User: The target is the Plasmid stabilization system protein from Hyphomicrobiales.

Target sequence: MAVIFAPAAAQDVEEISDYIHAENPAAGRRFIAALRERCSRIADVPHGGVPRPTLWPGLRSFAFHRYVIFYTTDGDEVRVERVLHGARDTQWLLNSTPPCLVGLEHS

Starting minibinder: NREREIIKRHLDELLSLVEKMEKSVEKTPKLKKFAKQFKKIKREIREAKSSDALRRSMISLFILAMIIAYALGNEDVIKIIKELAERLRKQ

Backbone model:
Amino acid sequence: MAVIFAPAAAQDVEEISDYIHAENPAAGRRFIAALRERCSRIADVPHGGVPRPTLWPGLRSFAFHRYVIFYTTDGDEVRVERVLHGARDTQWLLNSTPPCLVGLEHS
Amino acid sequence: NREREIIKRHLDELLSLVEKMEKSVEKTPKLKKFAKQFKKIKREIREAKSSDALRRSMISLFILAMIIAYALGNEDVIKIIKELAERLRKQ
Repeated sequence: MAVIFAPAAAQDVEEISDYIHAENPAAGRRFIAALRERCSRIADVPHGGVPRPTLWPGLRSFAFHRYVIFYTTDGDEVRVERVLHGARDTQWLLNSTPPCLVGLEHS
Repeated sequence: NREREIIKRHLDELLSLVEKMEKSVEKTPKLKKFAKQFKKIKREIREAKSSDALRRSMISLFILAMIIAYALGNEDVIKIIKELAERLRKQ
């Protein structure tokens, strides 16, 4: 049973890939290959990611390079829900400080 | 059927929250891409034919709403999103 990308996640990956390709097409291709490989390893250890229940029951995440991959799992099936830029988009999620305190710095 | 109605009610609440922030998102350069994502999620909801499709849209919308609310420093919306998620967990 494989990793499935939800429509929003597929769009996230396309946008990231386009951004990387604009600077270096080979880097864009390597990013896609590395992302698929990392997601395949999630399917091997589906409970290895960080639980994110305050966003959605059963949602988990893991870091991949500068990105955070949000996923759900049901047994051995993994569905990637979003792939977002960790430092820019999700910094507040990764390590526990109440976002309103951090948000004062980054507004 | 009943699952679909519960999902739809929570989607409506969450859509309302994101819509309140939509102008601010469109005016903020680093958040502008999320306005496009919100429009796509709205289309997915219109076209959804199953509870599973609506559930996927809700997951995407929760993540998007929280990203936007935190980026804008909107404590009131963050609190409401957390309460919605807690209500769903207790369903």

Reply: All structures and effects here come from computational prediction, with no binding measured.

User: Does R56G/A85I weaken or strengthen the minibinder's binding?

Reply: It greatly strengthens predicted binding, and this mutant becomes the parent. The starting design has no reliable docking position. Now the backbone of binder Gly56, in helix 3, hydrogen-bonds to target Arg82, while Ile85 in helix 4 rests against target Thr54, Leu55 and Pro57. Removing arginine may allow a closer approach, and isoleucine adds nonpolar surface, but their effects cannot be separated.

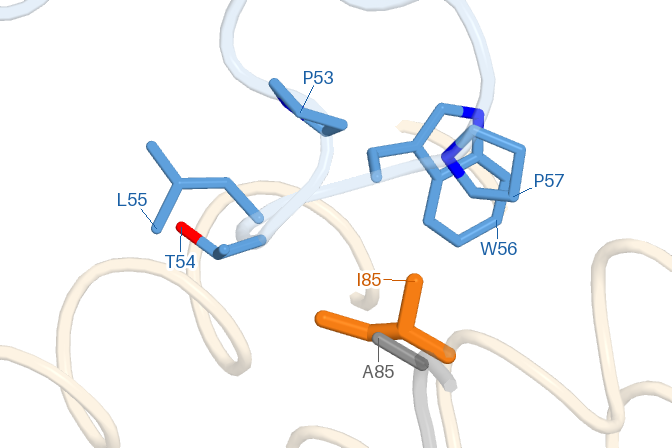
A85I beside target Thr54, Leu55 and Pro57, with the old side chain gray, the new one orange and target residues blue. In every panel, a dashed line is a polar contact in that particular model; the text counts only contacts that most of the models share.

User: What is the net effect of S60D/L88V?

Reply: A large predicted loss, with no dependable pose. In the parent, Ser60 in helix 3 hydrogen-bonds to target Arg82, and Leu88 in helix 4 lies against target Trp56 and Pro57. Aspartate may sit poorly despite the nearby positive charge, or valine may fall short of the loop.

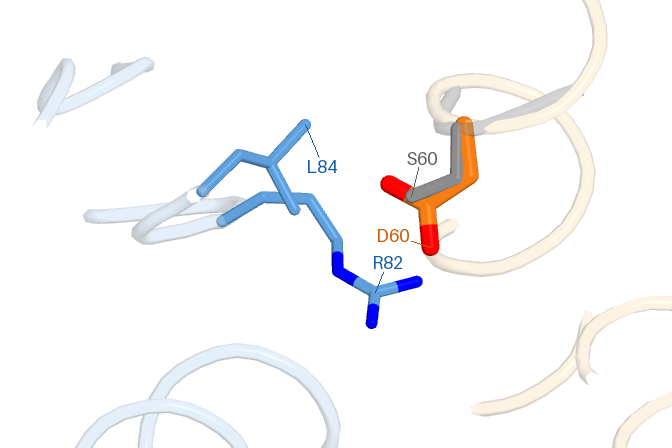
S60D overlaid on the parent's pose, near target Arg82 and Leu84.

User: Would E44S/I59V/I85K/R89K be an upgrade?

Reply: No, a steep predicted downgrade, with docking left uncertain. The replacements disturb the salt bridge from Glu44 in helix 2 to target Arg82, Ile59's packing from helix 3 against target Trp56 and Glu81, and the contacts of Ile85 and Arg89 in helix 4 around target Pro57. Any of these could matter.

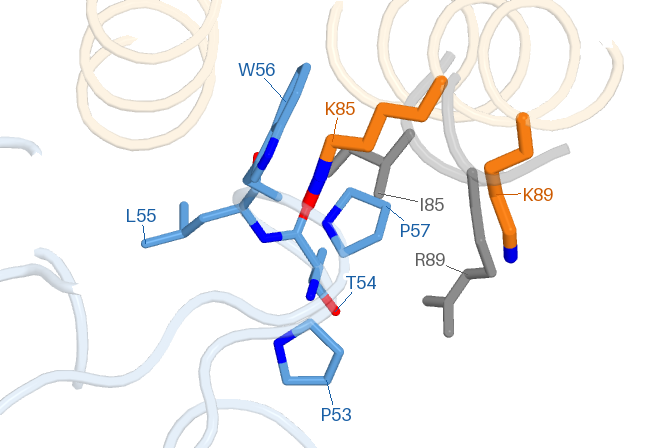
I85K and R89K beside the target loop from Pro53 to Pro57.

User: What does S60M alone do to affinity?

Reply: It sharply lowers predicted affinity, and no clear pose emerges. Methionine cannot reproduce Ser60's hydrogen bond to target Arg82, which this parent may depend on.

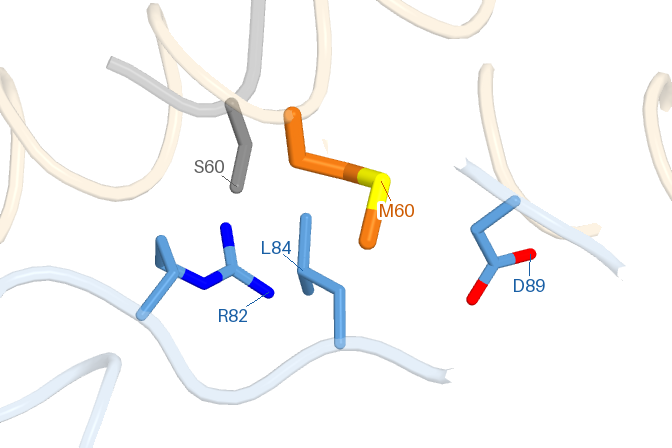
S60M near target Arg82, Leu84 and Asp89.

User: Is S57I/S60M/M66A/I67W likely to improve, impair or maintain binding?

Reply: It likely improves it, and becomes the parent. With these helix 3 replacements the pose shifts. Binder Met60 now lies against target Arg82 and Leu84, and position 67 trades target Thr90 and Leu93 for Gly86 and Trp92. Ala66 gives up most of methionine's contact with target Thr54 and Leu55, while Ile57, like serine, only grazes Arg82. Binder Lys40 also gains a salt bridge to target Asp12. Methionine's value at 60 apparently depends on its neighbors.

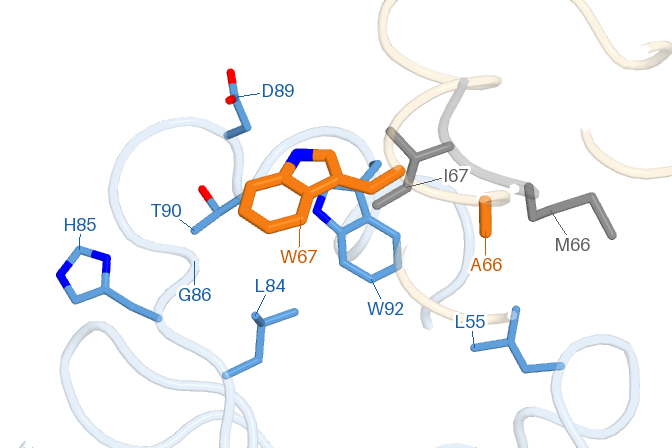
I67W and M66A among target Leu55, Gly86, Thr90 and Trp92.

User: What is the expected affinity change for D52Y/R55Y/F62Y/A66V?

Reply: A large predicted decrease, with no settled placement. In helix 3, tyrosines remove the salt bridges from Asp52 to target Arg79 and from Arg55 to target Glu81. The other replacements add a hydroxyl at 62 and bulk at 66, both near target Leu55. Lost charge pairing and crowding are both plausible causes.

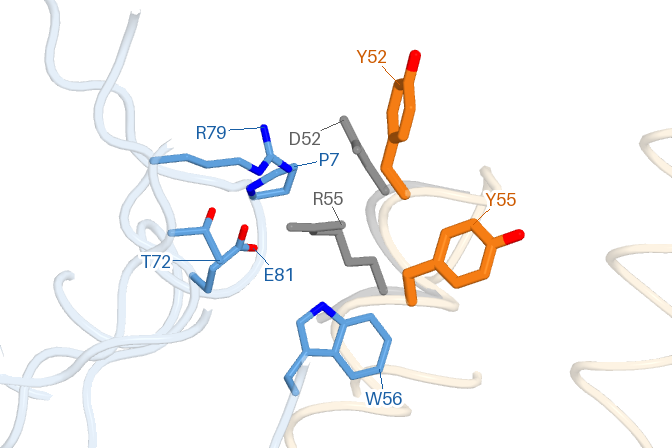
R55Y and D52Y overlaid on the parent's pose, near target Arg79 and Glu81.

User: Does I81L weaken or strengthen binding?

Reply: Neither; predicted binding is steady, so the parent stays. Binder position 81, in helix 4, makes no lasting target contact with either side chain.

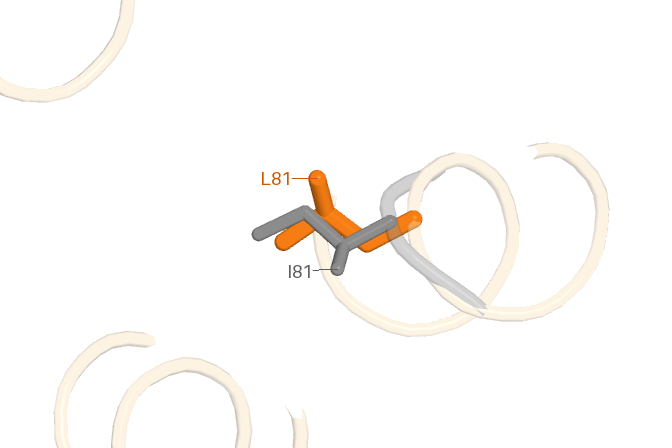
I81L, with no target residue close enough to draw.

User: What is the net effect of E44L?

Reply: A large predicted loss, and the docking becomes unreliable. Leucine removes binder Glu44's like-charge encounter with target Asp12, but also its salt bridge to target Arg82. The bridge seems to outweigh the repulsion.

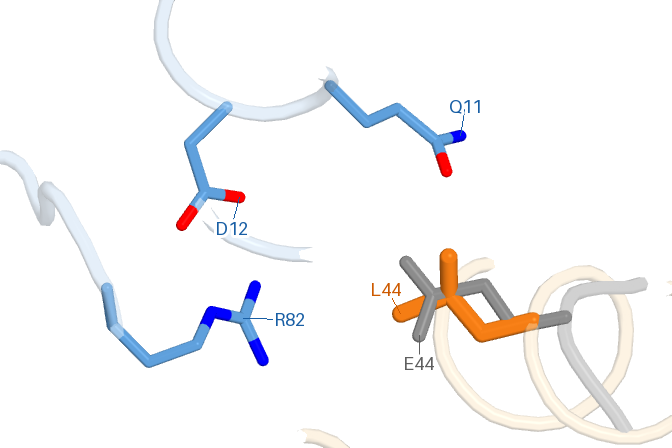
E44L near target Gln11, Asp12 and Arg82.

User: Suppose someone swaps in S50N/M58Q/Y70V/K82M. Is that an upgrade?

Reply: No, the prediction is more of a wash, and the parent stays. Binder loop position 50 remains out of contact, and Gln58 in helix 3 meets target Trp56 as methionine does. Further along that helix, Val70 loses tyrosine's hydrogen bond to target Asn95 but nestles against Thr90, Trp92 and Leu93. Met82 in helix 4 loses lysine's bond to the target Thr54 backbone. Gains and losses may cancel.

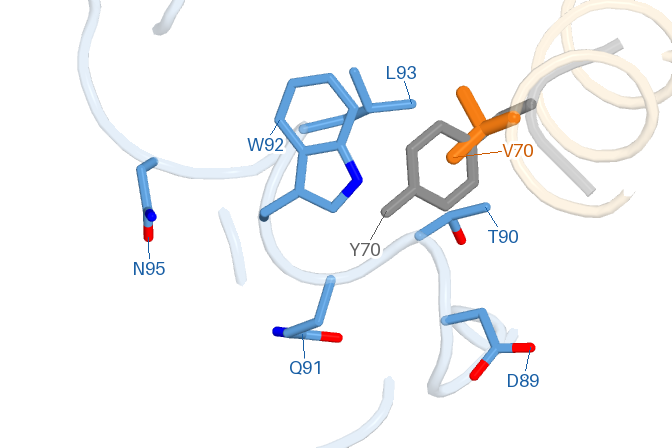
Y70V near target Thr90, Trp92, Leu93 and Asn95.

User: What does V25I/Q37H/M58Q/Y70E do to affinity?

Reply: It raises predicted affinity, giving a new parent. Where Gln37 in helix 2 only brushes target Leu84, histidine hydrogen-bonds to the target His85 backbone and packs against His85 and Ala87. Binder Ile25 in helix 1 makes no contact, Gln58 keeps target Trp56, and Glu70 gives up most of tyrosine's contacts. His37 is a plausible contributor, though no mutant isolates it.

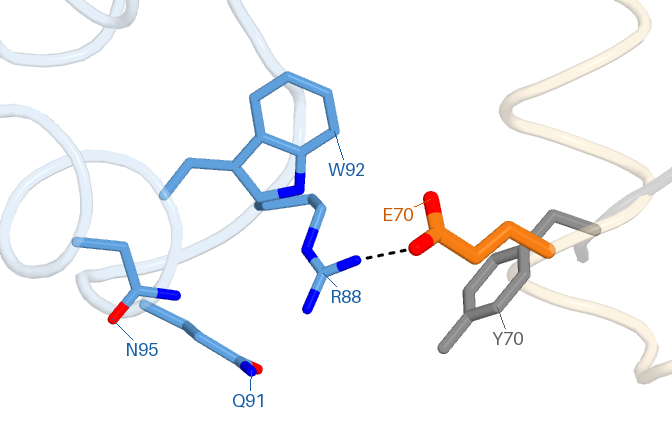
Y70E near target Arg88, Gln91, Trp92 and Asn95.

User: How would you estimate the effect of M60E/A66D?

Reply: It likely impairs binding. Binder Glu60 forms a salt bridge with target Arg82 but loses methionine's contact with Leu84, while Asp66 puts a charge against nonpolar target Leu55. Binder His37's hydrogen bond and Lys40's bridge to target Glu15 also disappear. This patch may prefer nonpolar partners.

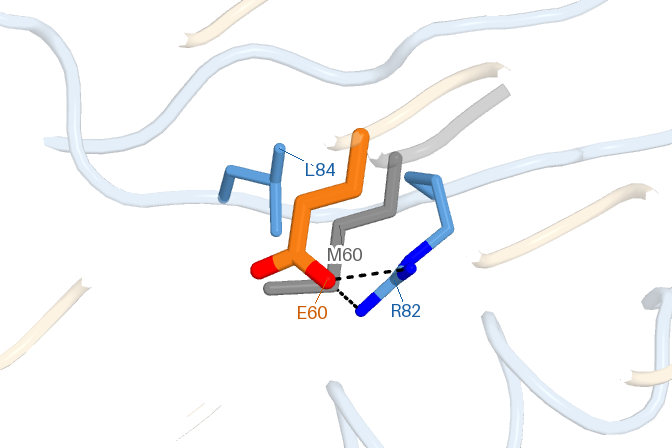
M60E beside target Arg82 and Leu84.

User: What affinity change is expected for S16K?

Reply: None to speak of in the prediction, so the parent stays. Position 16 in helix 1 is off the interface with either residue. Binder Asp52 regains its bridge to target Arg79, without evident benefit.

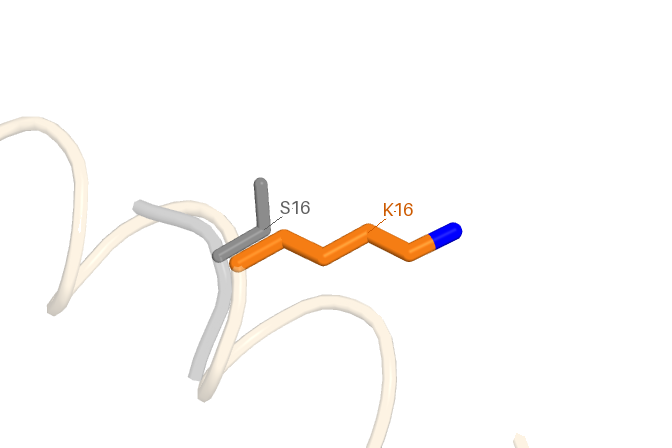
S16K, with no target residue within drawing range.

User: Does F62I weaken or strengthen binding?

Reply: It strengthens predicted binding and is carried forward. Phe62 in helix 3 touches target Leu55 and Trp56, whereas isoleucine touches only Leu55. Binder Asp52 recovers contacts with target Pro7 and Arg79, though that bridge also returns with the neutral S16K. The smaller side chain may fit the loop better, but the contacts do not settle it.

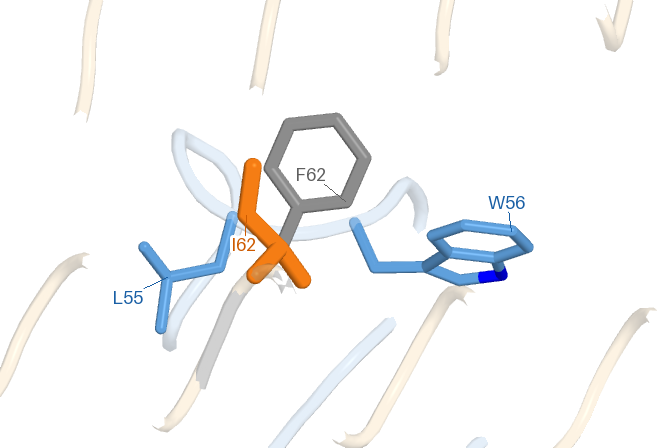
F62I beside target Leu55 and Trp56.

User: What is the net effect of R46K?

Reply: No net effect is predicted, and the parent stays. Neither side chain at this helix 2 position engages the target. Binder Asp52's contacts drop away again, suggesting they are dispensable.

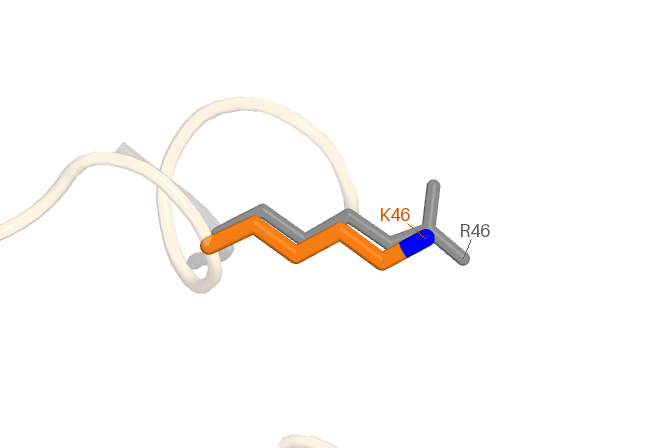
R46K, with no target residue near enough to show.

User: Would E44Y/R55G/A66K/E70P be an upgrade?

Reply: No, a severe predicted downgrade, without a trustworthy pose. Binder Glu44 and Arg55 lose the charges that pair with target Arg82 and Glu81, and Lys66 brings a charge toward target Leu55. Glu70 hardly reaches target Arg88, but proline there, like glycine at 55, could destabilize helix 3.

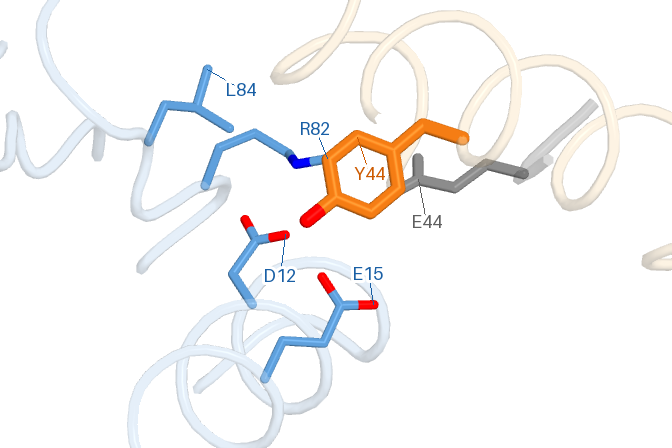
E44Y overlaid on the parent's pose, near target Asp12, Glu15 and Arg82.

User: What does D12E/I81L do to affinity?

Reply: It lowers predicted affinity. Neither binder position, 12 in helix 1 or 81 in helix 4, holds a target contact before or after, and I81L is neutral in an earlier parent. The contacts do not explain this loss.

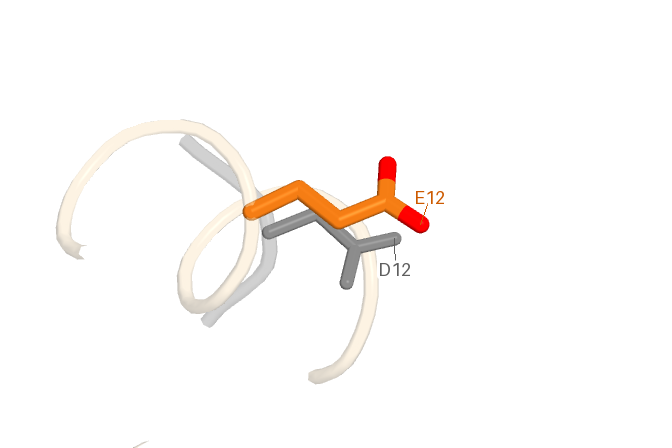
D12E, with no target residue close enough to appear.

User: Is K33R/F34I/I59L/K82D likely to improve, impair or maintain binding?

Reply: It likely impairs it greatly, leaving the pose unresolved. In the parent, Lys33 and Phe34 in helix 2 cover target Ala87, Ile59 fits against target Trp56, Glu81 and Arg82, and Lys82 bonds to the target Thr54 backbone. Aspartate cannot donate that hydrogen bond, and the other replacements may spoil the fit.

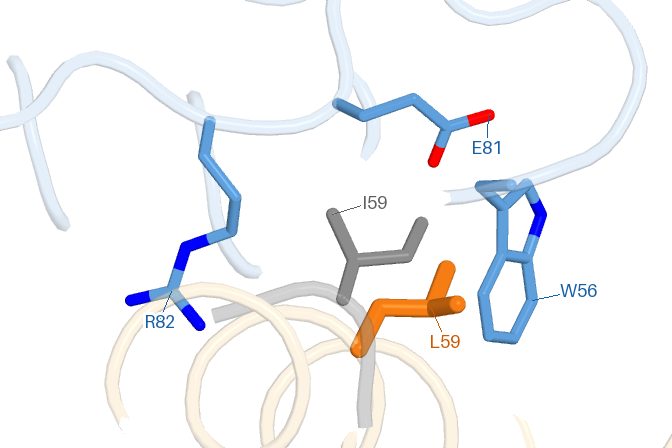
I59L overlaid on the parent's pose, near target Trp56, Glu81 and Arg82.

User: What is the expected affinity change for F34K/K40R?

Reply: A large predicted decrease. In helix 2, Arg40 keeps lysine's bridges to target Asp12 and Glu15, while Lys34 exchanges phenylalanine's packing on target Ala87 for a bond to the Arg88 backbone. The pose shifts, separating binder His37 from the target His85 backbone and Ile63 from target Phe70. The new polar contacts apparently cannot compensate.

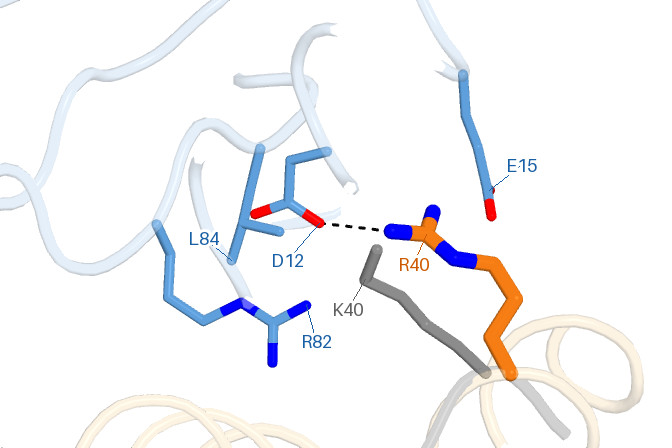
K40R near target Asp12, Glu15 and Arg82.

User: Does I57Y weaken or strengthen binding?

Reply: It greatly weakens predicted binding. Binder Ile57 only skims target Arg82, and tyrosine adds just a light touch on Ala8. Yet the pose moves, and helix 2 loses its contacts with target His85 and Ala87. The ring may be too bulky here.

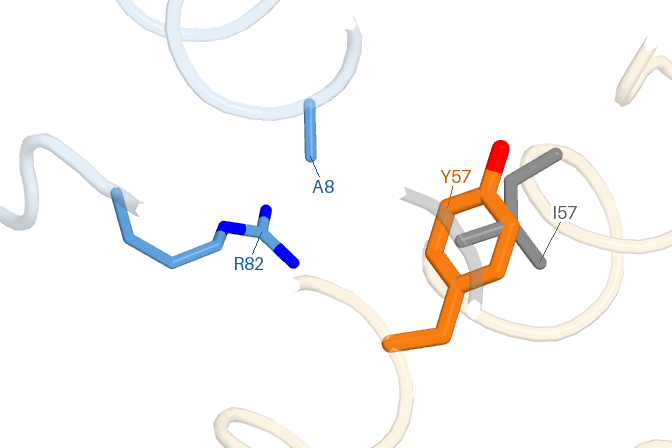
I57Y near target Ala8 and Arg82.

User: Which design is best overall?

Reply: The F62I mutant, which also carries R56G/A85I, S57I/S60M/M66A/I67W and V25I/Q37H/M58Q/Y70E. It has a confidently modelled interface and far better predicted binding than the start.

Final sequence: NREREIIKRHLDELLSLVEKMEKSIEKTPKLKKFAKHFKKIKREIREAKSSDALRGIQIMLIILAAWIAEALGNEDVIKIIKELIERLRKQ

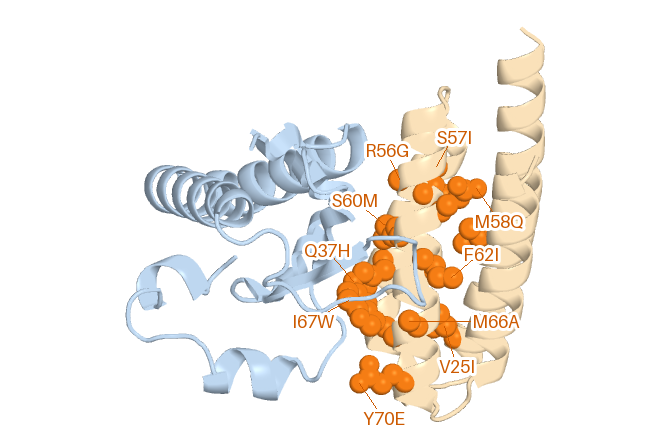
The final complex, with the target pale blue, the binder pale orange and side chains that differ from the start as orange spheres.

User: What does this target want from a binder?

Reply: The predictions favor nonpolar packing from helix 3, flanked by matched charges. Binder Gly56 offers its backbone to target Arg82, and Ile59, Met60, Ile63 and Trp67 cover target strand residues including Phe70, Arg82 and Leu84. Ile62 and Ala66 meet target Leu55, while Gln58 and Arg89 meet Trp56, and Lys82 bonds to the Thr54 backbone.

In helix 2, they favor acidic Glu44 opposite target Arg82, basic Lys40 and Arg43 toward the target's Asp12 and Glu15 patch, Phe34 against Ala87, and His37 bonding to the His85 backbone. Binder Arg55 pairs with target Glu81.

Single replacements give the clearest guidance: keep the acid at 44, prefer isoleucine to phenylalanine at 62, avoid tyrosine at 57, and use methionine at 60 only with suitable neighbors. Combined replacements more tentatively argue against acids at 60 and charges at 34 or 66.